Design review of a minibinder against SarZ

The site considered here on the HTH-type transcriptional regulator SarZ, from an unclassified Alteromonas, poses a problem of mixed chemistry. It is a mostly helical surface on which leucines and isoleucines lie among amides and charges of both signs. A binder has to cover nonpolar surface while leaving the neighbouring polar groups with either a partner or access to water.

Target sequence, which may be one domain of the protein: MTLDEMLAYRVAMLSGNLSESLYSVYAPYDLTMPQWRIMATLGTLQNKESNKESKKDCIVSMTAKQLVKATRLDKVTVTRALQQMERHRLIDKRQDTSDGRAVNVSLSITGQNVYLKILPNVIRWQEEKLASITDSEYQIFLKVIDKLTS

Starting design, a two-helix minibinder of 66 residues: DENERTIRKLRTELKIAQAELQLTNYQMKEAGISEEAFAAKRKEAKRILKRMRELIKRTEEAKAAQ

This is the structural model for those sequences.
């Protein structure tokens, strides 16, 4: 069995290739990969809530523990990224009034603005990556990913 | 096949248009500009988004009828 035949190696190479290509999309905004994942996690949820007429004033927040789980990054990496994002005023931290010692993290107005500036280019990047792939091929690919990750 | 590619392009354009509308909203908030000052433009943008969703739906129905 060669490395090219090893499933885990092939997936790691694909993941690295996509992540490296995506870097050029958010790098002009002085974001690292961990910072982008945190921003995208919060921005996606906030964007979804803002599209609901009954909840457009709702600020989406997550604890650091929830961000670790959502981004698949380790705790030290998340903590360091949050500190840098706070220094650049991209996030707000707020004490959780309902859960005692938990700290809730949300995108600031500036942070959400940056996310929304990057987002169209991420969408275009993905369309370009999928340009030679049919919708049927992509749906099968997503199904296989789901089976392997469940 | 050409219908699948057309539908995917329309969905992509819709996602980009939605992102640009949200960006405009946040830029107004950051600048402190009132909603009344941009109400007409926001209403037109929402109308355009509604038309794009309807076009996508019709295209999907036409594909299903084939």

All structures and binding effects described here are computed predictions, not experimental measurements. Each candidate is made by one or more swaps in the parent sequence, meaning the best design up to that point. The first parent is the starting design, which cannot be placed on the target with confidence.

1. With I16M, Q22F, L23F and E30D, all in the binder's first helix, the candidate scores below the parent sequence. The swaps replace a branched side chain with a flexible one, introduce neighbouring aromatic rings and shorten an acid. Neither design has a reliable placement on the target, so contacts cannot explain the decline or single out a swap. The starting design remains the parent.

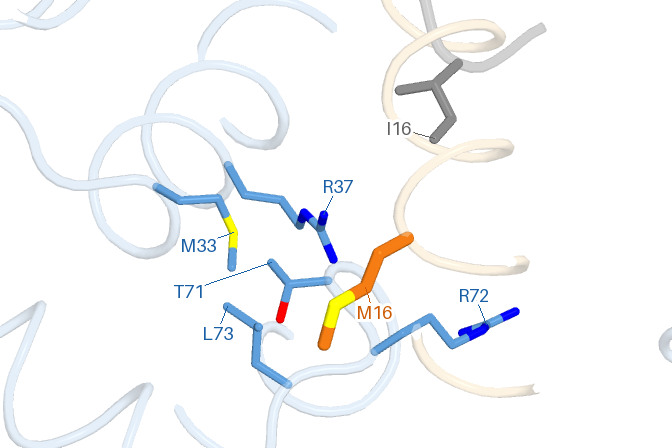
Binder swap I16M near target M33, R37, T71, R72 and L73, with the old binder laid onto the new pose, the old side chain in gray, the new one in orange and target residues in blue. These views use one predicted model apiece and draw its polar contacts as dashes; the description keeps to bonds found in a majority of the models.

2. R11K and Q22L are made together in the first helix, and predicted binding is improved. The binder now takes up a defined position, with its L22 resting against target L116 and its K11 making no consistent contact. Leucine is close to glutamine in size but has no amide to strip of water on burial, which suits a nonpolar neighbour. That makes Q22L the likelier cause, although the pair is not separated. Both swaps are carried forward.

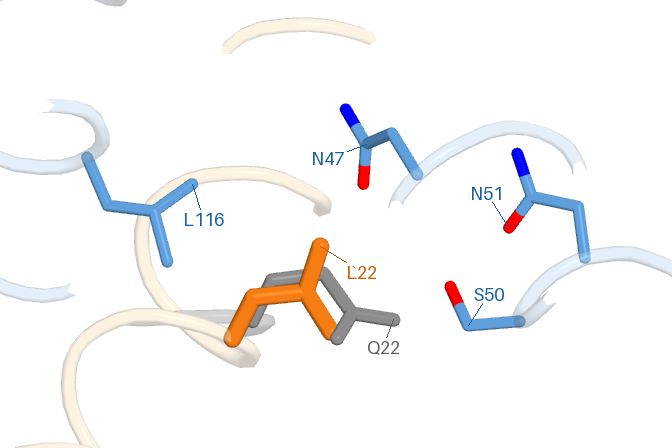
Binder swap Q22L with target N47, S50, N51 and L116.

3. The single swap Q18R, in the first helix, is predicted to improve binding. The glutamine has no lasting partner, whereas the arginine lies along target E49, forms a salt bridge with it and hydrogen bonds to the backbone of target N47. Binder R53, on the second helix, also gains a salt bridge to E49. Arginine combines reach with a charged group that donates hydrogen bonds in several directions, which plausibly lets it engage the acidic loop and the nearby backbone at once. The gain belongs to this swap, and R18 joins the parent sequence.

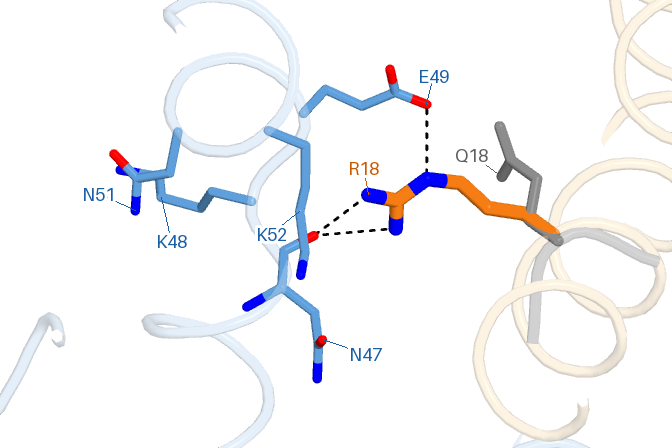
Binder swap Q18R with target N47, K48, E49, N51 and K52.

4. The candidate combines E2A and E20K in the first helix with E35D and A45M in the second, and predicted affinity rises. Binder positions 2, 35 and 45 have no stable contact before or after. Binder E20 only grazes target R124, and K20 puts a positive charge near that arginine, which would ordinarily be unfavourable. Elsewhere, binder K15 comes to lie against target I123. That added packing may help, but the contacts do not clearly explain the gain. All four swaps are kept, with no individual credit.

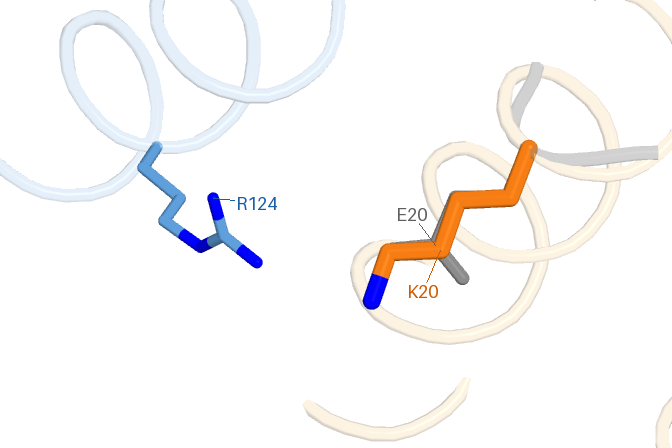
Binder swap E20K beside target R124.

5. E54Q and E60Q, both in the second helix, leave predicted binding essentially unchanged. Each turns an acid into an amide of similar size, and neither position engages the target in either form. Removing negative charge here appears to offer the interface nothing, and the parent sequence stays as it is.

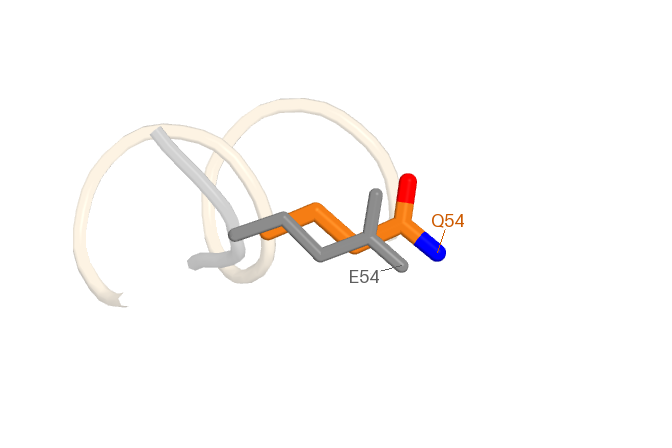
Binder swap E54Q, with no target residue close enough to draw.

6. For E4N, A19Y, L22V and Q27L, all in the first helix, the predicted effect is strongly negative. In the parent sequence, binder A19 sits against target L119 and P120, and binder L22 against target N47 and L116. Binder E4 touches target T134 and D135 and hydrogen bonds to the D135 backbone despite their like charges, while binder Q27 only brushes target N113 and K117. The candidate has no dependable placement at all. A tyrosine may be too large for the space that alanine occupies, and valine has less reach and a lower helix propensity than leucine. Either could matter, but the four swaps cannot be disentangled, and none is kept.

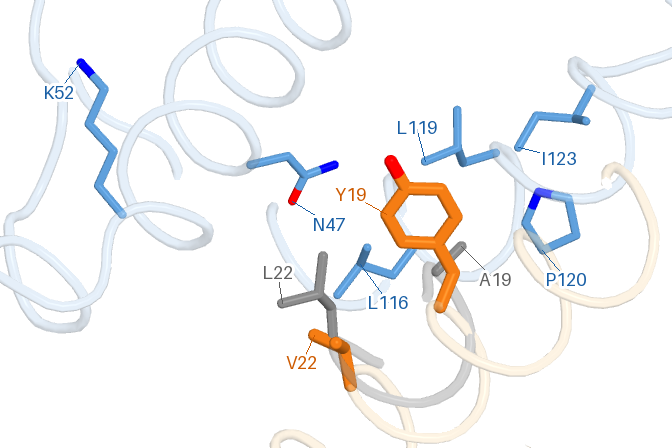
Binder swaps A19Y and L22V with target N47, K52, L116, L119, P120 and I123.

7. With the charge reversal E36K in the second helix, the candidate scores level with the parent sequence. Neither side chain has a persistent target partner. Binder K29 picks up a contact with target I109 elsewhere in the model, but this brings no evident benefit. The swap is not adopted.

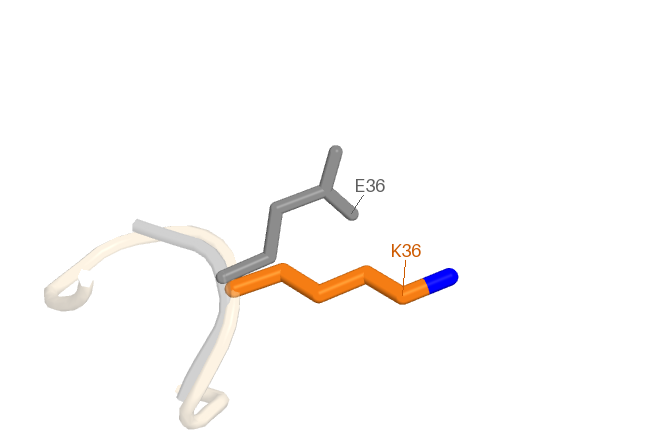
Binder swap E36K, with no target residue near enough to show.

8. A31K in the first helix is paired with E60Q in the second, and the predicted effect is neutral. Both positions stay out of the interface. The salt bridge between binder R18 and target E49 disappears without apparent cost, which suggests that the benefit of R18 does not rest on that charge pair alone. The parent sequence is retained.

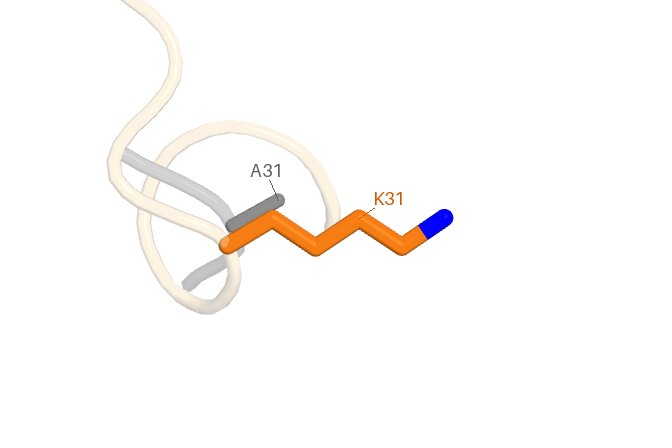
Binder swap A31K, with no target residue within drawing range.

9. K29I, late in the first helix, and F38L, in the second, together score above the parent sequence. Binder K29 lies near the like charge of target K52, whereas I29 rests against target I109. Position 38 has no regular contact as either residue. Exchanging a possible repulsion for nonpolar packing is the natural explanation. Since lysine also reaches I109 in candidate 7 without a gain, the character of the side chain may count for more than contact alone. An indirect contribution from F38L cannot be excluded, and binder R8 also gains packing against target L130. Both swaps are carried forward.

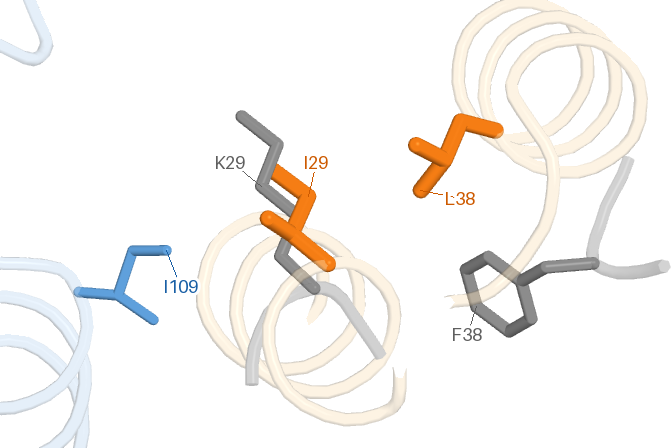
Binder swaps K29I and F38L with target I109.

10. The candidate carries R8F, Q27N and E30T in the first helix and R42K in the second, and predicted affinity falls sharply. Binder R8 forms a salt bridge with target E127, hydrogen bonds to the backbone of target L130 and I133, and lies against L130. Phenylalanine still touches E127 and L130 but can make none of those polar bonds. Binder E30 contacts target I109 and hydrogen bonds to target N113, whereas the shorter T30 hardly reaches I109. Binder N27 now bonds to N113, which Q27 only skims, and position 42 stays out of contact. The whole binder shifts: its E4 leaves target D135, its R5 bonds to the backbone of target A131, its K20 meets target P120, and its E13 approaches the like charge of target E127. Loss of the R8 network is a likely cause, though it is not isolated. The swaps are dropped.

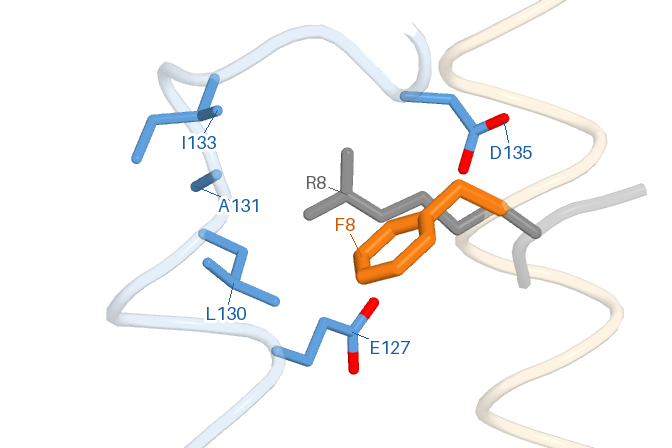
Binder swap R8F with target E127, L130, A131, I133 and D135.

11. After A39K and E54Q in the second helix, predicted binding is about the same. Both swaps make the binder more positive, but neither position has a steady partner before or after. As in candidates 5 and 7, charge away from the interface seems to matter little. Neither swap is kept.

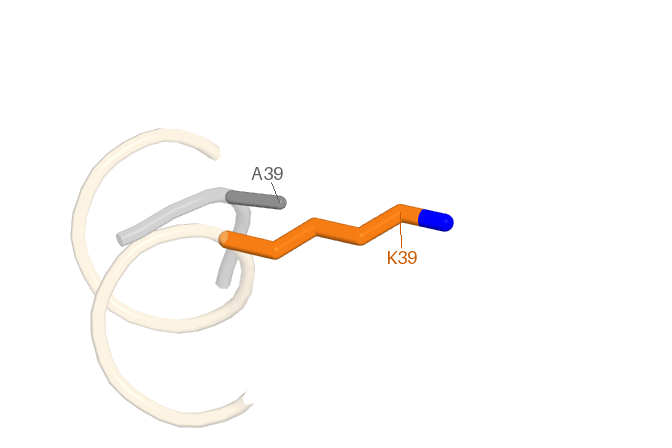
Binder swap A39K, with no target residue close enough to appear.

12. A19G, alone in the middle of the first helix, is predicted to impair binding severely. The alanine methyl group fits against target L119 and P120, and without it the binder can no longer be positioned with confidence. Glycine both removes that packing and makes a helix more flexible, so either effect may be responsible. This single swap shows how much the prediction can depend on a very small side chain. A19 stays.

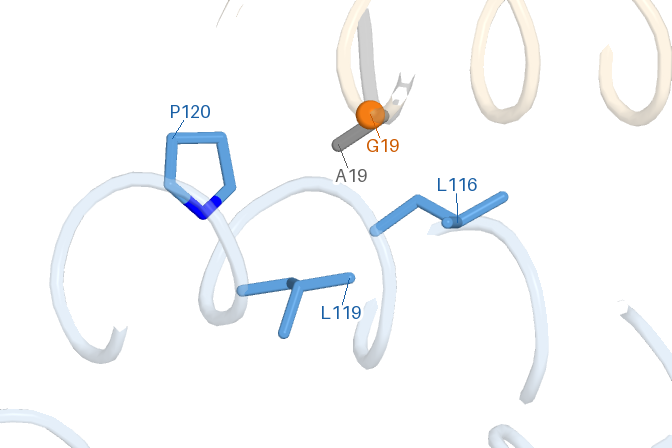
Binder swap A19G with target L116, L119 and P120, the variant laid onto the earlier design's pose.

13. With R5K and A19K in the first helix, the candidate scores far below the parent sequence. Binder R5 has no consistent contact in the parent, while A19 meets target L119 and P120, and the candidate again lacks a trustworthy placement. Lysine would bring a long, charged chain into a close nonpolar contact, making A19K the likelier cause, although R5K is not tested alone. Together with the tyrosine and glycine variants, this suggests that position 19 needs a side chain, but a small one. The parent sequence stands.

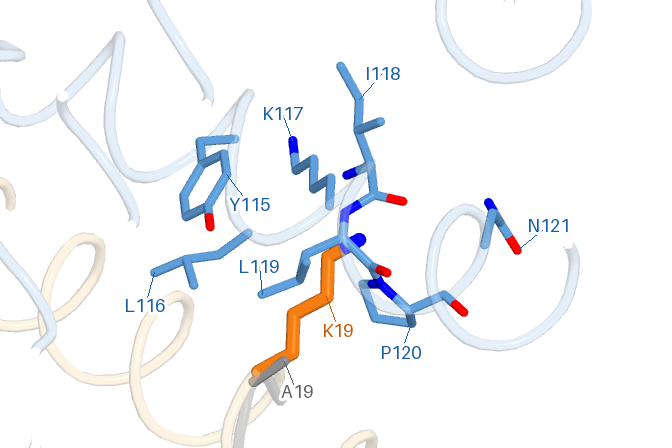
Binder swap A19K with target residues Y115 through N121, the variant laid onto the earlier design's pose.

14. L23M in the first helix is combined with K46R in the second, and predicted binding is greatly reduced. Binder L23 lies against target N113, L116 and K117, and methionine keeps L116 and K117 but loses N113. Binder R46 makes glancing contact with target N51 and E53, where K46 has no stable partner. Binder Y26 also gives up its hydrogen bond to target N47 and gains contact with target I109. Branched leucine may hold this region in place better than flexible methionine, but these modest changes do not fully explain so large a loss, and K46R may share in it. Both swaps are left behind.

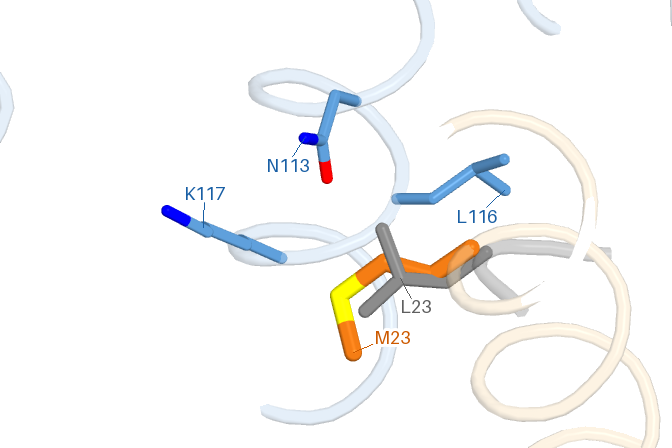
Binder swap L23M with target N113, L116 and K117.

15. E4F, R18K, L22Y and Y26S, spread along the first helix, have a large negative predicted effect. Binder F4 still touches target D135 but loses the hydrogen bond to its backbone. Binder K18 only grazes target N51, giving up the arginine's hold on target N47 and E49, so positive charge alone does not reproduce those contacts here. Binder Y22 keeps the contacts with target N47 and L116 and adds a hydrogen bond to N51. Binder S26 bonds to target N113, but lacks the original tyrosine's bond to N47 and its packing against target Q112 and L116. Binder R53 also loses its salt bridge to E49, and binder R8 its packing against target L130. The losses at positions 18 and 26 plausibly outweigh the new hydrogen bonds, though no swap is isolated. None is carried forward.

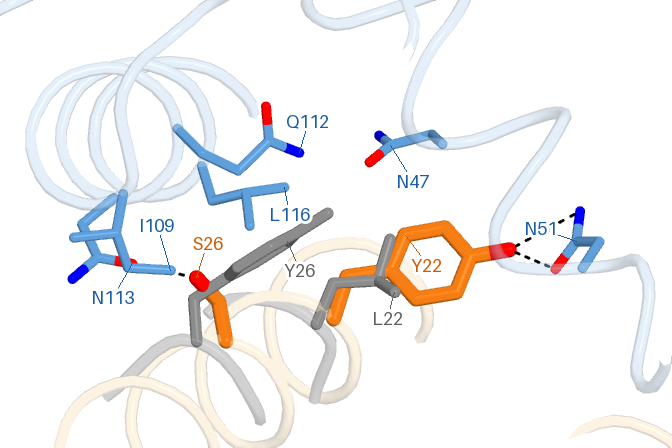
Binder swaps Y26S and L22Y with target N47, N51, I109, Q112, N113 and L116.

16. With N25L in the first helix and R51K in the second, predicted affinity holds steady. Neither position makes lasting contact in either design. Although position 25 is on the helix that meets the target, its leucine finds no partner, which probably explains why the added nonpolar surface brings nothing. The parent sequence is kept.

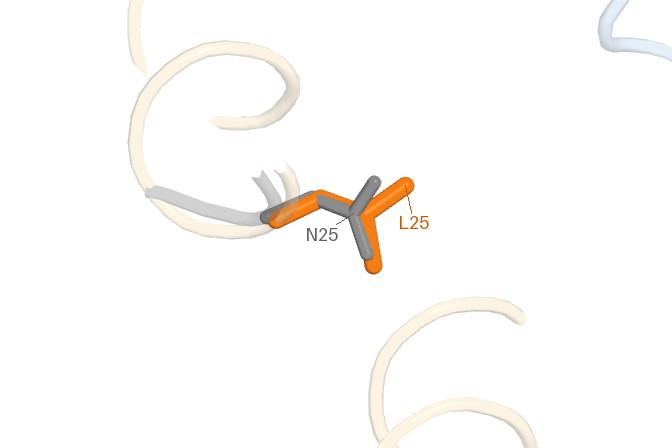
Binder swap N25L, with no target residue near enough to draw.

17. D1N at the binder's N-terminus and E60Q in the second helix make no appreciable difference to predicted binding. Both positions remain free of regular target contact as acid or amide. Binder E4 loses its hydrogen bond to the backbone of target D135, so that bond appears to be dispensable. The swaps are not adopted.

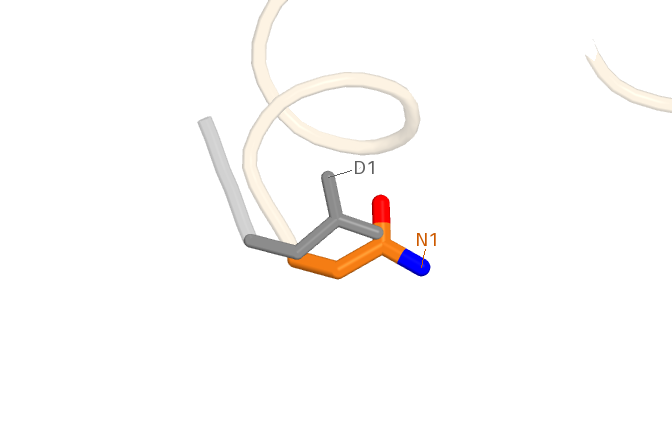
Binder swap D1N, with no target residue close enough to show.

The best design overall is candidate 9, which scores far above the starting design and has a confidently predicted interface. It carries E2A, R11K, Q18R, E20K, Q22L, K29I, E35D, F38L and A45M.

Final sequence: DANERTIRKLKTELKIARAKLLLTNYQMIEAGISDEALAAKRKEMKRILKRMRELIKRTEEAKAAQ

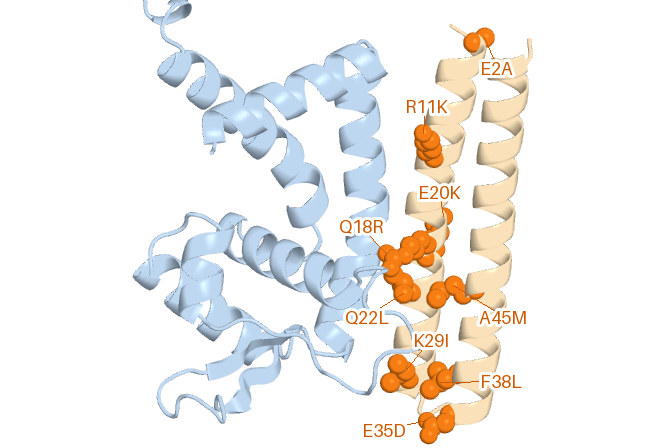
The whole final complex, with the target in pale blue, the binder in pale orange and the side chains that differ from the start as orange spheres.

The predictions favor a binder that lays one helix along the target from I109 to D135, with closely fitted nonpolar side chains in the middle. They favor alanine at binder position 19 against target L119 and P120, and leucines at 22 and 23 around target L116. On one side, binder I16 extends this surface over target P120, I123 and R124, with binder K15 also meeting I123. On the other, a tyrosine at 26 covers target Q112 and L116 and bonds to target N47, and an isoleucine at 29 meets target I109. Of these, only A19 is supported by a single swap, and the rest are inferred from combined swaps or modelled contacts.

Around that core, the predictions favor polar side chains that reach specific partners. Arginine at binder position 18 has the most direct support, engaging target E49 and the N47 backbone, with binder R53 also pairing with E49. Arginine at 8 ties target E127 to the backbone of L130 and I133, threonine at 12 also bonds to E127, and glutamate at 30 bonds to target N113. Binder E4 and K20 sit near like charges and should not be read as requirements.

The predictions argue against glycine at position 19 and, less directly, against bulky or charged residues there. Candidates that replace R8, R18, L22, L23, Y26 or E30 also fare poorly, always in combination with other swaps, and even conservative exchanges such as leucine to methionine deserve caution. Adjusting charge or adding nonpolar bulk only at positions that do not touch the target generally leaves predicted binding where it is.